The target was a phage tail assembly protein from Chitinibacteraceae.

Target sequence: MNQDIQFPLVVTLSKPLRFGEEDITELRLREPCAGDFRVLANPQAVLASSLDLAAELAGLPSSVLDRLNTDDTEAVVRAVNPFLFWFR

Starting antibody Fv, numbered sequentially along each chain: VH: QVQLVQSGAEVKKPGASVKVSCKASGYNIKNLNLNWVRQATGQGLEWMGGMMPKYGLTGYAQKFQGRVTMTTNTAISTAYMELSSLRSEDTAVYYCVRMYYIQNGNGLDPKSPPWGQGTLVTVSS VL: QSVLTQPPSASGTPGQRVTISCSGSSSNIGLFSVSWYQQLPGTAPKLLIYSDNKRPSGVPDRFSGSKSGTSASLAIGGLQSEDEADYYCAAQDLSSENGYVFGGGTRLTVL

Folding the sequences together gives this model.
């Protein structure tokens, strides 16, 4: 069966993020399962929910994504926004 | 190959509810991202809400929060939009529309085709 | 009121080039891709442009889209009488009020 979305969703970072001894140059967001959407319980915090969902789907602590620059934050918002506007 | 066929026109009184159906042929509706758009006579297009049934996600435009419910019955490949507390300003053609995610980070675009053929709902006292 | 602003009407003569503007904001066109729809009288809308400037199969190349900042434009070259229709821009919107927004529509008359 066809899906309207292909996974992983890949976000290439303009500025690498440091995680332990690694530089992360891209986020690879897996297909969500039902439990992943628990981070979307607060529709008033759309930006924070975007970053939390992206961290969950990338398998990273959310604190790592807190260090994204503005352009990379917008790229993450674009990547996960199709799942987010449903809760607003 | 996907075709969206909607239920027939309806006439309602103010305060009533209407439930419009949208049957998807050639596909399992669970895998479709479906949205509802309405158009009052001589007016523009208005997004009402949509769903991603695979993920159990449903969302509504704020204007319709509390009055609209969107559901599916996957056994018969059919989606529904129900609008309650109808007013004369709800008189419109209601469309179901398949949306498609464009991976380059651009989000969802309507897929062409299909739009459903539209369902006229008339609300008159 | 529509979140995306279009002129309510436009006109041209056969063979001319006509443009239709769509003005939005940083929460929609500035962040997300723009689609354009054509609606012939009495019919459902049809996707004309997606991802700002791409045409689906079957749409003539005389239709083109562009985007700059928070504004988008649809251009129709070699105008034909069959292009007489209503045209809508649309985009996702990050605001808390709507997930997806349409422009108010532009009625194109071919003189």
């Amino acid at each position: 069966m066809n899906q309207d979305i292909q996974f992983p969703l890949v976000v290439t970072l303009s500025k690498p993020l440091r995680f332990g001894e690694e530089d992360i140059t891209e986020l690879r967001l897996r297909e969500p399962c039902a439990g992943d959407f628990r981070v979307l319980a607060n529709p008033q915090a759309v930006l924070a929910s975007s970053l939390d969902l992206a961290a969950e789907l990338a398998g990273l602590p959310s604190s790592v994504l807190d260090r994204l620059n503005t352009d990379d934050t917008e790229a993450v918002v674009r990547a996960v926004n199709p799942f987010l506007f449903w809760f607003r | 190959q996907v075709q969206l066929v909607q239920s027939g026109a309806e006439v309602k009184k103010p305060g009533a509810s209407v439930k419009v159906s949208c049957k998807a042929s050639g596909y399992n509706i669970k895998n479709l991202n479906l949205n509802w758009v309405r158009q009052a006579t001589g007016q523009g297009l208005e997004w009402m809400g949509g769903m991603m049934p695979k993920y159990g996600l449903t969302g509504y435009a704020q204007k319709f929060q509390g009055r609209v419910t969107m559901t599916t019955n996957t056994a018969i490949s059919t989606a529904y939009m129900e609008l309650s507390s109808l007013r004369s300003e709800d008189t419109a053609v209601y469309y179901c529309v398949r949306m498609y995610y464009i991976q380059n980070g651009n989000g969802l675009d309507p897929k062409s085709p299909p739009w459903g053929q539209g369902t006229l709902v008339t609300v008159s006292s | 009121q529509s979140v995306l602003t279009q002129p309510p009407s436009a006109s041209g003569t056969p063979g001319q080039r006509v443009t239709i503007s769509c003005s939005g904001s940083s929460s929609n066109i500035g962040l997300f891709s723009v689609s354009w729809y054509q609606q012939l009288p009495g019919t459902a809308p049809k996707l004309l442009i997606y991802s700002d400037n791409k045409r689906p199969s079957g749409v003539p190349d005389r239709f083109s889209g562009s985007k700059s900042g928070t504004s988008a434009s649809l251009a129709i070259g070699g105008l034909q009488s069959e292009d007489e229709a209503d045209y809508y821009c649309a985009a996702q919107d990050l605001s808390s009020e709507n997930g997806y927004v349409f422009g108010g529509g532009t009625r194109l008359t071919v003189l």

All structures and binding effects described here were computed and should be read as predictions, not experimental findings.

## Candidate 1

Heavy L32N and L108R were evaluated together. This candidate was predicted to bind much more weakly than the starting design, which served as the first template. In CDR-H3, Leu108 had rested against target Pro82, whereas arginine found no lasting partner. Asn32 in CDR-H1 only grazed target Asn2 and Asp4. The pose shifted, separating heavy Tyr27 from target Asn2 and breaking the salt bridge between heavy Arg98 and target Asp4. A charged side chain probably suited the nonpolar proline ring poorly, although neither edit was tested alone.

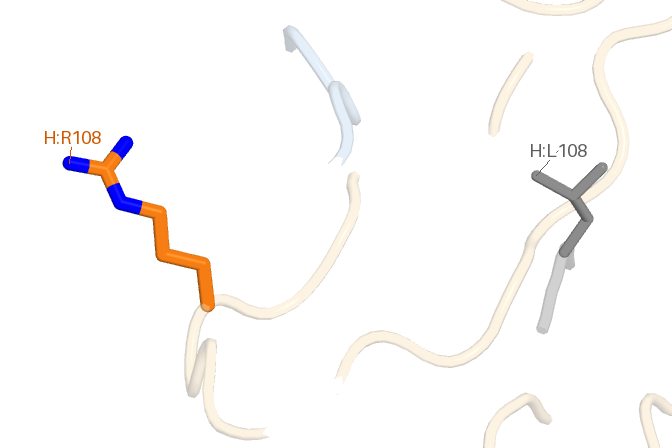
Heavy L108R, with the old binder overlaid on the new pose, the old side chain gray and the new one orange; target residues, blue in close-ups, were too distant to draw. The close-ups each come from a single predicted structure, whose polar contacts are dashed; a bond that most other predictions lack is treated as absent in the text.

## Candidate 2

When heavy G107E was engineered into the template, the target was predicted to find it a looser partner. Neither glycine nor glutamate at this CDR-H3 position made a persistent contact, but the backbone of light Asp93 lost its hydrogen bond to target Arg88. The local contacts did not explain the result; the loop may have depended on the flexibility of glycine.

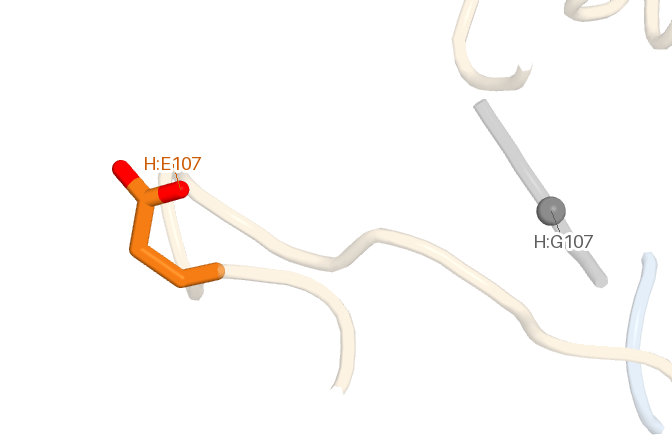
Heavy G107E, with the old binder overlaid on the new pose and no target residue near enough to draw.

## Candidate 3

With light Q92E and S96G in place, the binder outperformed the template in predicted binding. In CDR-L3, Gln92 had only brushed target Asn81 and Phe85, whereas Glu92 hydrogen-bonded to the former and lay against the latter. Gly96 gave up a marginal contact with target Arg88. Elsewhere, heavy Asn31 and Leu108 gained contacts with target Asn2 and Ala79, respectively, while light Leu31 lost its backbone hydrogen bond to target Arg78. A carboxylate readily accepts a hydrogen bond from an amide, which may have helped, but the edits were not separated. Both were carried forward into the new template.

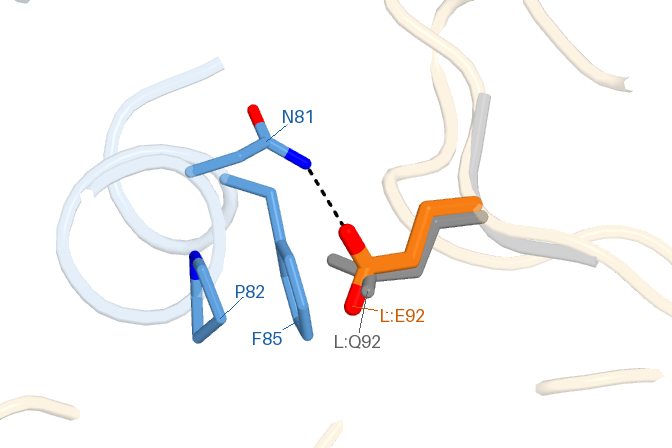
Light Q92E with target Asn81, Pro82 and Phe85.

## Candidate 4

Heavy G50M and L57Y rendered the binder much less potent in predicted binding. In CDR-H2, Leu57 had nestled among target Phe37, Phe83, Trp86 and Phe87; tyrosine retained only Phe37 and Trp86. Heavy Met50 reached target Phe85, but heavy Met52 left target Pro82, heavy Tyr55 exchanged target Phe37 for Trp86, and heavy Leu108 lost a backbone hydrogen bond with target Arg78. The combined bulk may have crowded this aromatic patch. The template was retained.

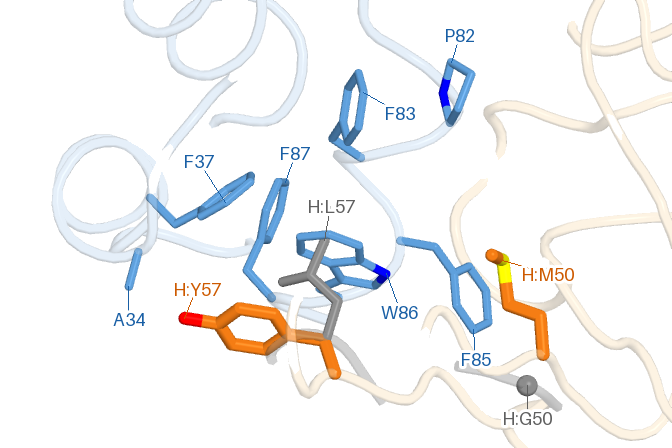
Heavy L57Y and G50M with target residues including Phe37, Phe83, Phe85, Trp86 and Phe87.

## Candidate 5

Heavy N31I was evaluated, and its computed binding was far weaker than the template's. Asn31 in CDR-H1 had hydrogen-bonded to the backbone of target Asn2 and touched both that residue and Gln3. Isoleucine, whose side chain cannot form hydrogen bonds, held neither. Heavy Tyr27 also lost target Asn2, and heavy Arg98 and Tyr100 lost target Asp4. The amide therefore appeared to help hold the target's polar N-terminus against the binder.

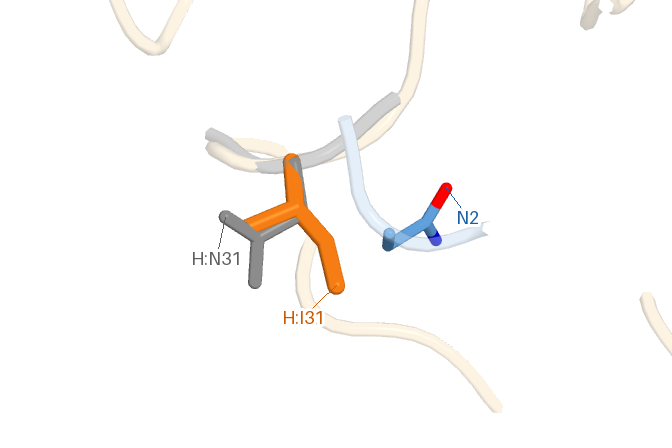
Heavy N31I with target Asn2, the old binder overlaid on the new pose.

## Candidate 6

Once heavy N35Q was introduced, the target was expected to find the binder an essentially unchanged partner. Asn35 in CDR-H1 had only skimmed target Trp86, and the longer glutamine made no consistent contact. This conservative edit at the margin of the interface apparently had little to disturb, and it was not adopted.

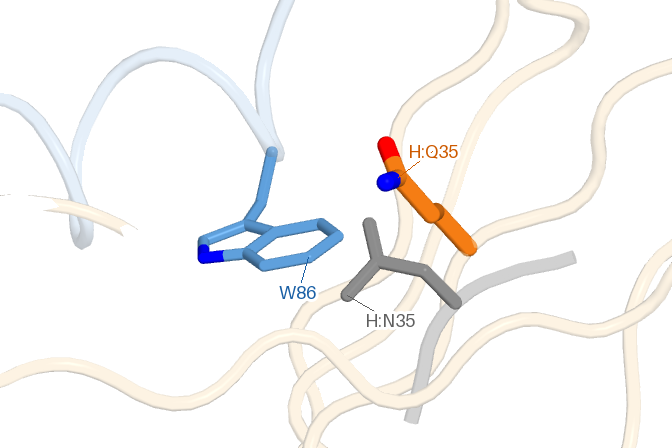
Heavy N35Q with target Trp86.

## Candidate 7

With heavy Y101H and L108G in place, the binder was predicted to underperform the template. In CDR-H3, Tyr101 had contacted target Ile5 and Pro82 and shared a backbone hydrogen bond with Asp4; histidine kept only a glancing contact with Pro82. Heavy Leu108 had covered target Ile5, Leu9, Ala79 and Pro82 and bonded to the Arg78 backbone, all of which glycine lost. Heavy Asn106 also released target Val11 and Thr12, although light Leu31 regained target Arg78. Reduced coverage of this hydrophobic surface was a plausible cause, with each edit's share unknown.

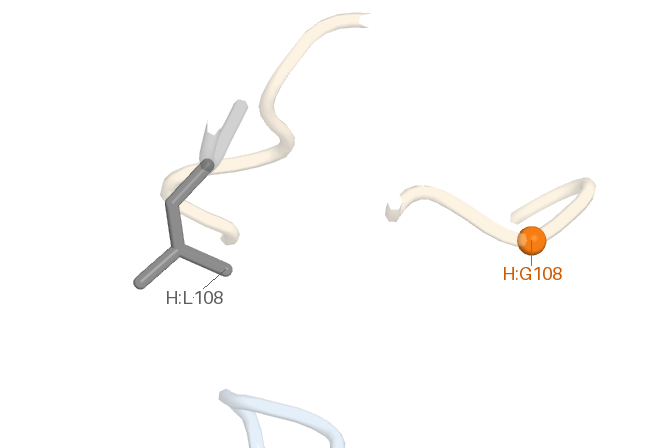
Heavy L108G, with the old binder overlaid on the new pose and no target residue within drawing range.

## Candidate 8

Heavy M52W and light L31F rendered the binder more potent in modelled binding. Trp52 in CDR-H2 met the same target residues as methionine had, namely Pro82, Phe83 and Trp86. In CDR-L1, Leu31 had touched only target Glu74, whereas Phe31 also reached Val77 and Arg78 and formed a backbone hydrogen bond to the latter. Broad, rigid rings may have covered the helical surface more fully, although neither edit could be credited alone. Some contacts lapsed, including heavy Asn31 with target Asn2 and light Phe32 with target Val77. Both edits entered the template.

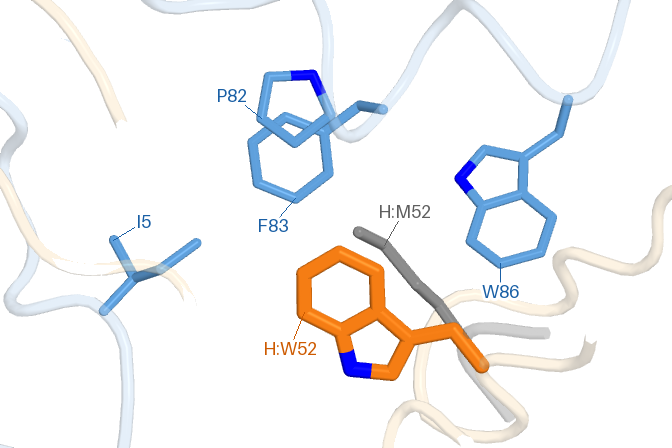
Heavy M52W with target Ile5, Pro82, Phe83 and Trp86.

## Candidate 9

Heavy L57N and G107A were evaluated, and the candidate was predicted to bind far more weakly than the template. Asn57 kept target Trp86 and Phe87 but lost Phe37 and Phe83, while Ala107 lacked glycine's faint contacts with target Arg78 and Ala79. The pose moved, and heavy Gln103 and Asn106 lost their backbone partners on the target strand, Val10 and Thr12. A polar group among aromatic rings, a less flexible CDR-H3, or both could have been responsible.

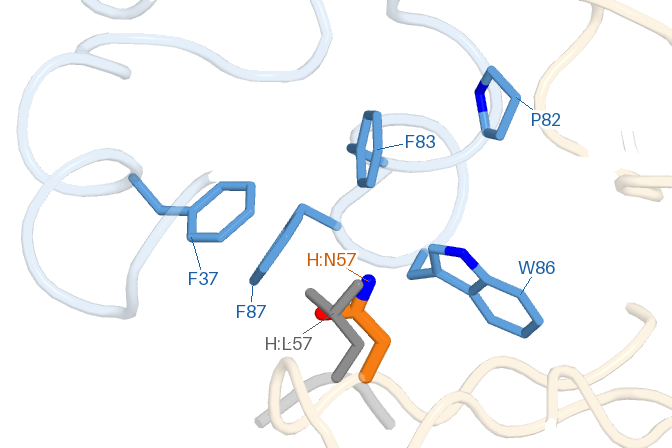
Heavy L57N with target Phe37, Pro82, Phe83, Trp86 and Phe87.

## Candidate 10

When heavy G107Y was built in, the target was predicted to find the binder a looser partner. Glycine had lain just within reach of target Arg78 and Ala79, but tyrosine made no stable contact. Heavy Gln103 moved its hydrogen bond from the backbone of target Val10 to that of Arg78, and heavy Asn106 left target Val11 and Thr12, while heavy Tyr101 gained target Phe85. Taken with the glutamate and alanine variants, this suggested that a side chain here disturbed the shape of CDR-H3.

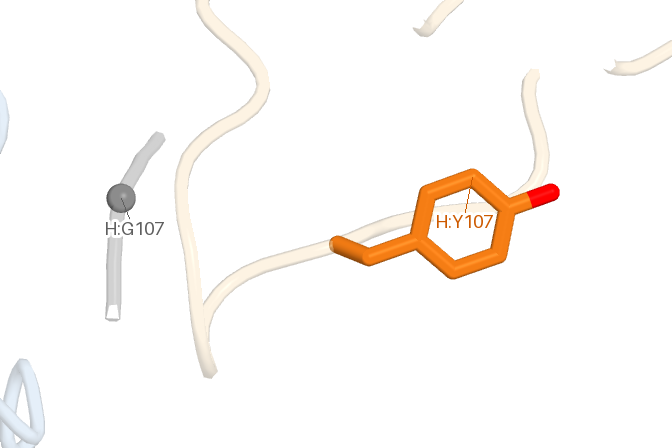
Heavy G107Y, with the old binder overlaid on the new pose and no target residue close enough to show.

## Candidate 11

With heavy L57N and light G99P in place, the binder roughly matched the template in predicted affinity. Heavy Asn57 again lost leucine's nonpolar contacts with target Phe37 and Phe83, but here hydrogen-bonded to the Phe83 backbone. In CDR-L3, Pro99 settled against target Phe85, which glycine had scarcely reached, while heavy framework Trp47 lost contact with that ring. Gains and losses may have cancelled, and the template stayed unchanged.

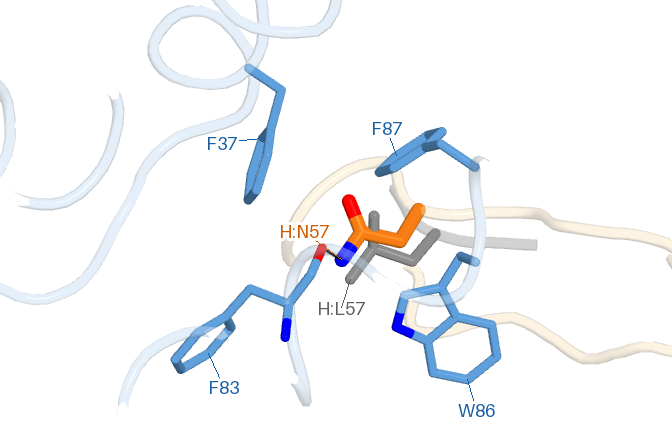
Heavy L57N with target Phe37, Phe83, Trp86 and Phe87.

## Candidate 12

Heavy L57N and Q103K rendered the binder much less potent in computed binding. Asn57 held only target Trp86 and Phe87. In CDR-H3, Gln103 had lain against target Leu9 and hydrogen-bonded to the Val10 backbone; lysine instead made a backbone hydrogen bond with target Ile5. In the shifted pose, heavy Trp52 and Tyr101 left target Pro82, and heavy Asp109 approached the like-charged target Asp4. Lost packing and charge repulsion probably contributed, but could not be assigned to either edit.

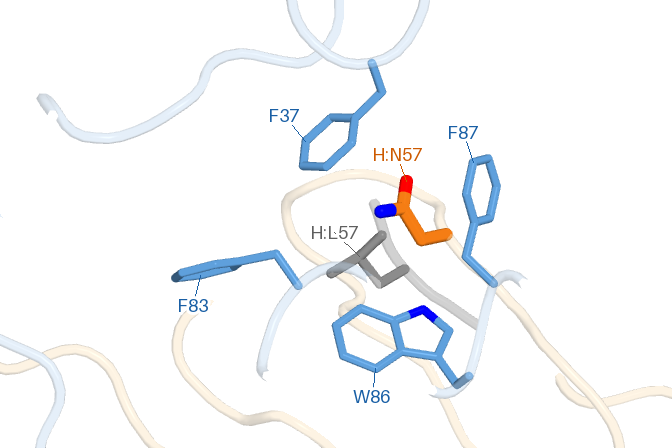
Heavy L57N beside target Phe37, Phe83, Trp86 and Phe87.

## Candidate 13

Heavy L57I and light F32V were evaluated, and predicted binding fell far below the template's. Heavy Ile57 kept target Phe83 and Trp86 but lost Phe37 and Phe87. In CDR-L1, Phe32 had pressed against target Arg78 and Asn81, which valine hardly reached. Heavy Trp52 lost target Trp86 and light Phe31 lost its hydrogen bond to target Arg78, although heavy Asp109 gained a salt bridge with that arginine. Since both edits preserved hydrophobicity, shape and reach appeared to matter at one or both sites.

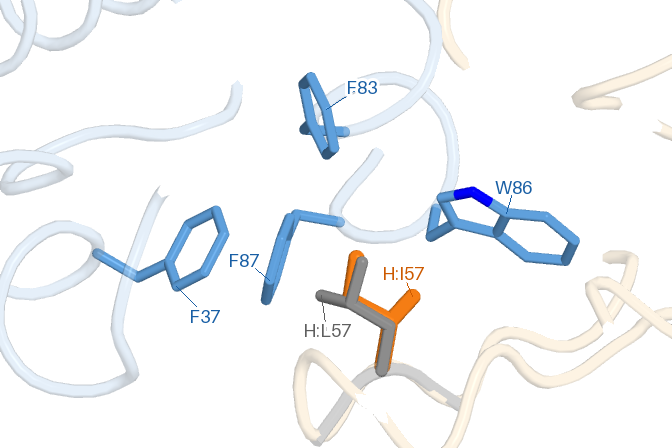
Heavy L57I with target Phe37, Phe83, Trp86 and Phe87.

## Candidate 14

When heavy T58V and N106W were engineered in, the target was expected to find the binder about as tight a partner as before. Val58 in CDR-H2, like threonine, only grazed target Trp86. Asn106 in CDR-H3 had contacted target Val11, Thr12 and Ala75; in a shifted pose, tryptophan instead met target Pro82, Phe85 and Trp86 and hydrogen-bonded to the Pro82 backbone. Heavy Gln103 lost its bond to target Val10, and heavy Leu108 left target Ile5 and Leu9. The binder seemed to trade strand contacts for helix contacts without net benefit, and neither edit was kept.

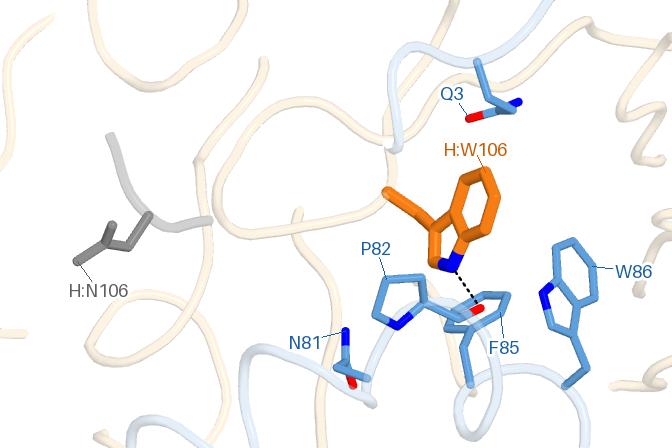
Heavy N106W with target Gln3, Asn81, Pro82, Phe85 and Trp86, the old binder overlaid on the new pose.

## Candidate 15

With light G99P alone in place, the binder was predicted to outperform the template. Proline turned glycine's marginal contact with target Phe85 into close packing, with no other change in contacts. Its ring probably offered the phenyl group a nonpolar surface and may have stiffened CDR-L3. The result implied that heavy L57N had offset this benefit in candidate 11. Light G99P was carried forward.

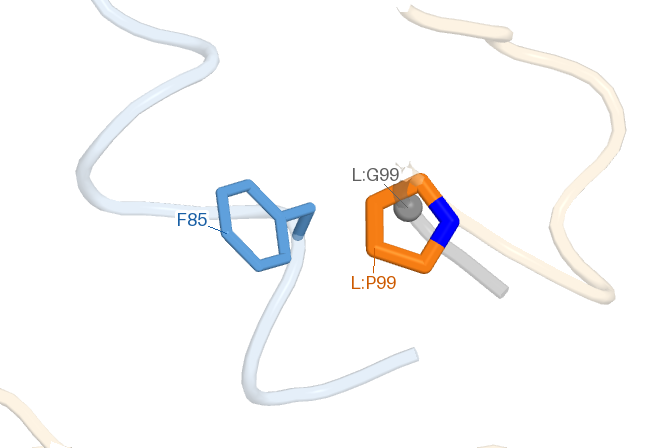
Light G99P with target Phe85.

## Candidate 16

Heavy N33A and L57N rendered the binder less potent in predicted binding. Ala33 in CDR-H1 maintained asparagine's contact with target Trp86. Heavy Asn57 kept target Trp86 and Phe87 and bonded to the Phe83 backbone, but lost Phe37, which heavy Tyr55 picked up. The result agreed with a preference for leucine at heavy position 57, although a cost from N33A could not be excluded. The template was retained.

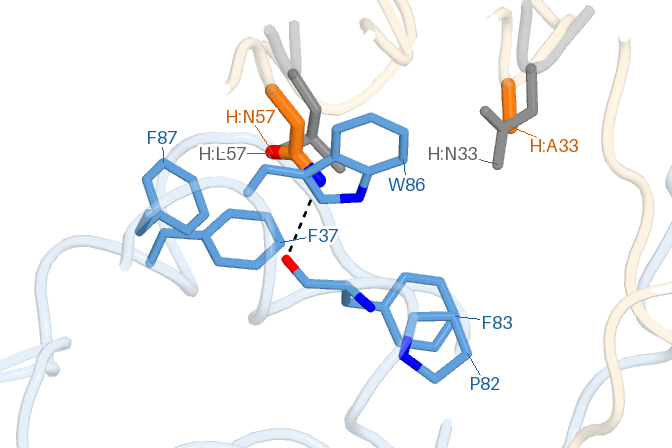
Heavy L57N and N33A with target Phe37, Pro82, Phe83, Trp86 and Phe87.

## Final design and target preferences

The best design was candidate 15, which carried heavy M52W and light L31F, Q92E, S96G and G99P. It was predicted to bind far better than the starting design, and its interface was modelled with confidence.

Final sequence: VH: QVQLVQSGAEVKKPGASVKVSCKASGYNIKNLNLNWVRQATGQGLEWMGGMWPKYGLTGYAQKFQGRVTMTTNTAISTAYMELSSLRSEDTAVYYCVRMYYIQNGNGLDPKSPPWGQGTLVTVSS VL: QSVLTQPPSASGTPGQRVTISCSGSSSNIGFFSVSWYQQLPGTAPKLLIYSDNKRPSGVPDRFSGSKSGTSASLAIGGLQSEDEADYYCAAEDLSGENPYVFGGGTRLTVL

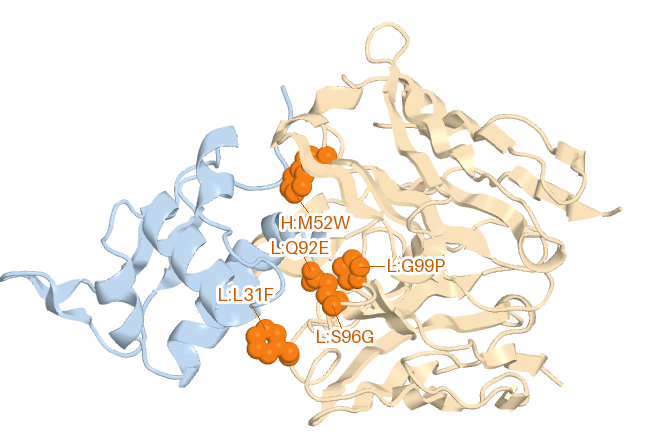
The final complex, with the target pale blue, the binder pale orange and side chains that differ from the start as orange spheres.

The predictions favored close nonpolar coverage of target Pro82, Phe83, Phe85, Trp86 and Phe87, together with nearby Phe37. This came from heavy Trp52, Tyr55 and Leu57 and light Pro99 and Tyr100, while heavy Tyr101 and Leu108 spanned target Ile5 and Pro82. Aromatic rings at light positions 31 and 32 appeared to suit the target helix from Glu74 to Asn81.

Around this core, the favored design placed matched polar groups: heavy Lys54 and Tyr55 at target Glu31, heavy Arg98 at target Asp4, light Glu92 at target Asn81, and the amides of heavy Gln103 and Asn106 along the backbone of target Val10 and Thr12.

Single edits gave the clearest guidance, favoring proline at light 99, asparagine over isoleucine at heavy 31, and glycine over glutamate or tyrosine at heavy 107. Less directly, paired edits argued against replacing heavy Leu57 with a polar, bulkier or differently branched residue, against shrinking heavy Tyr101 or light Phe32, and against removing or charging the side chain of heavy Leu108.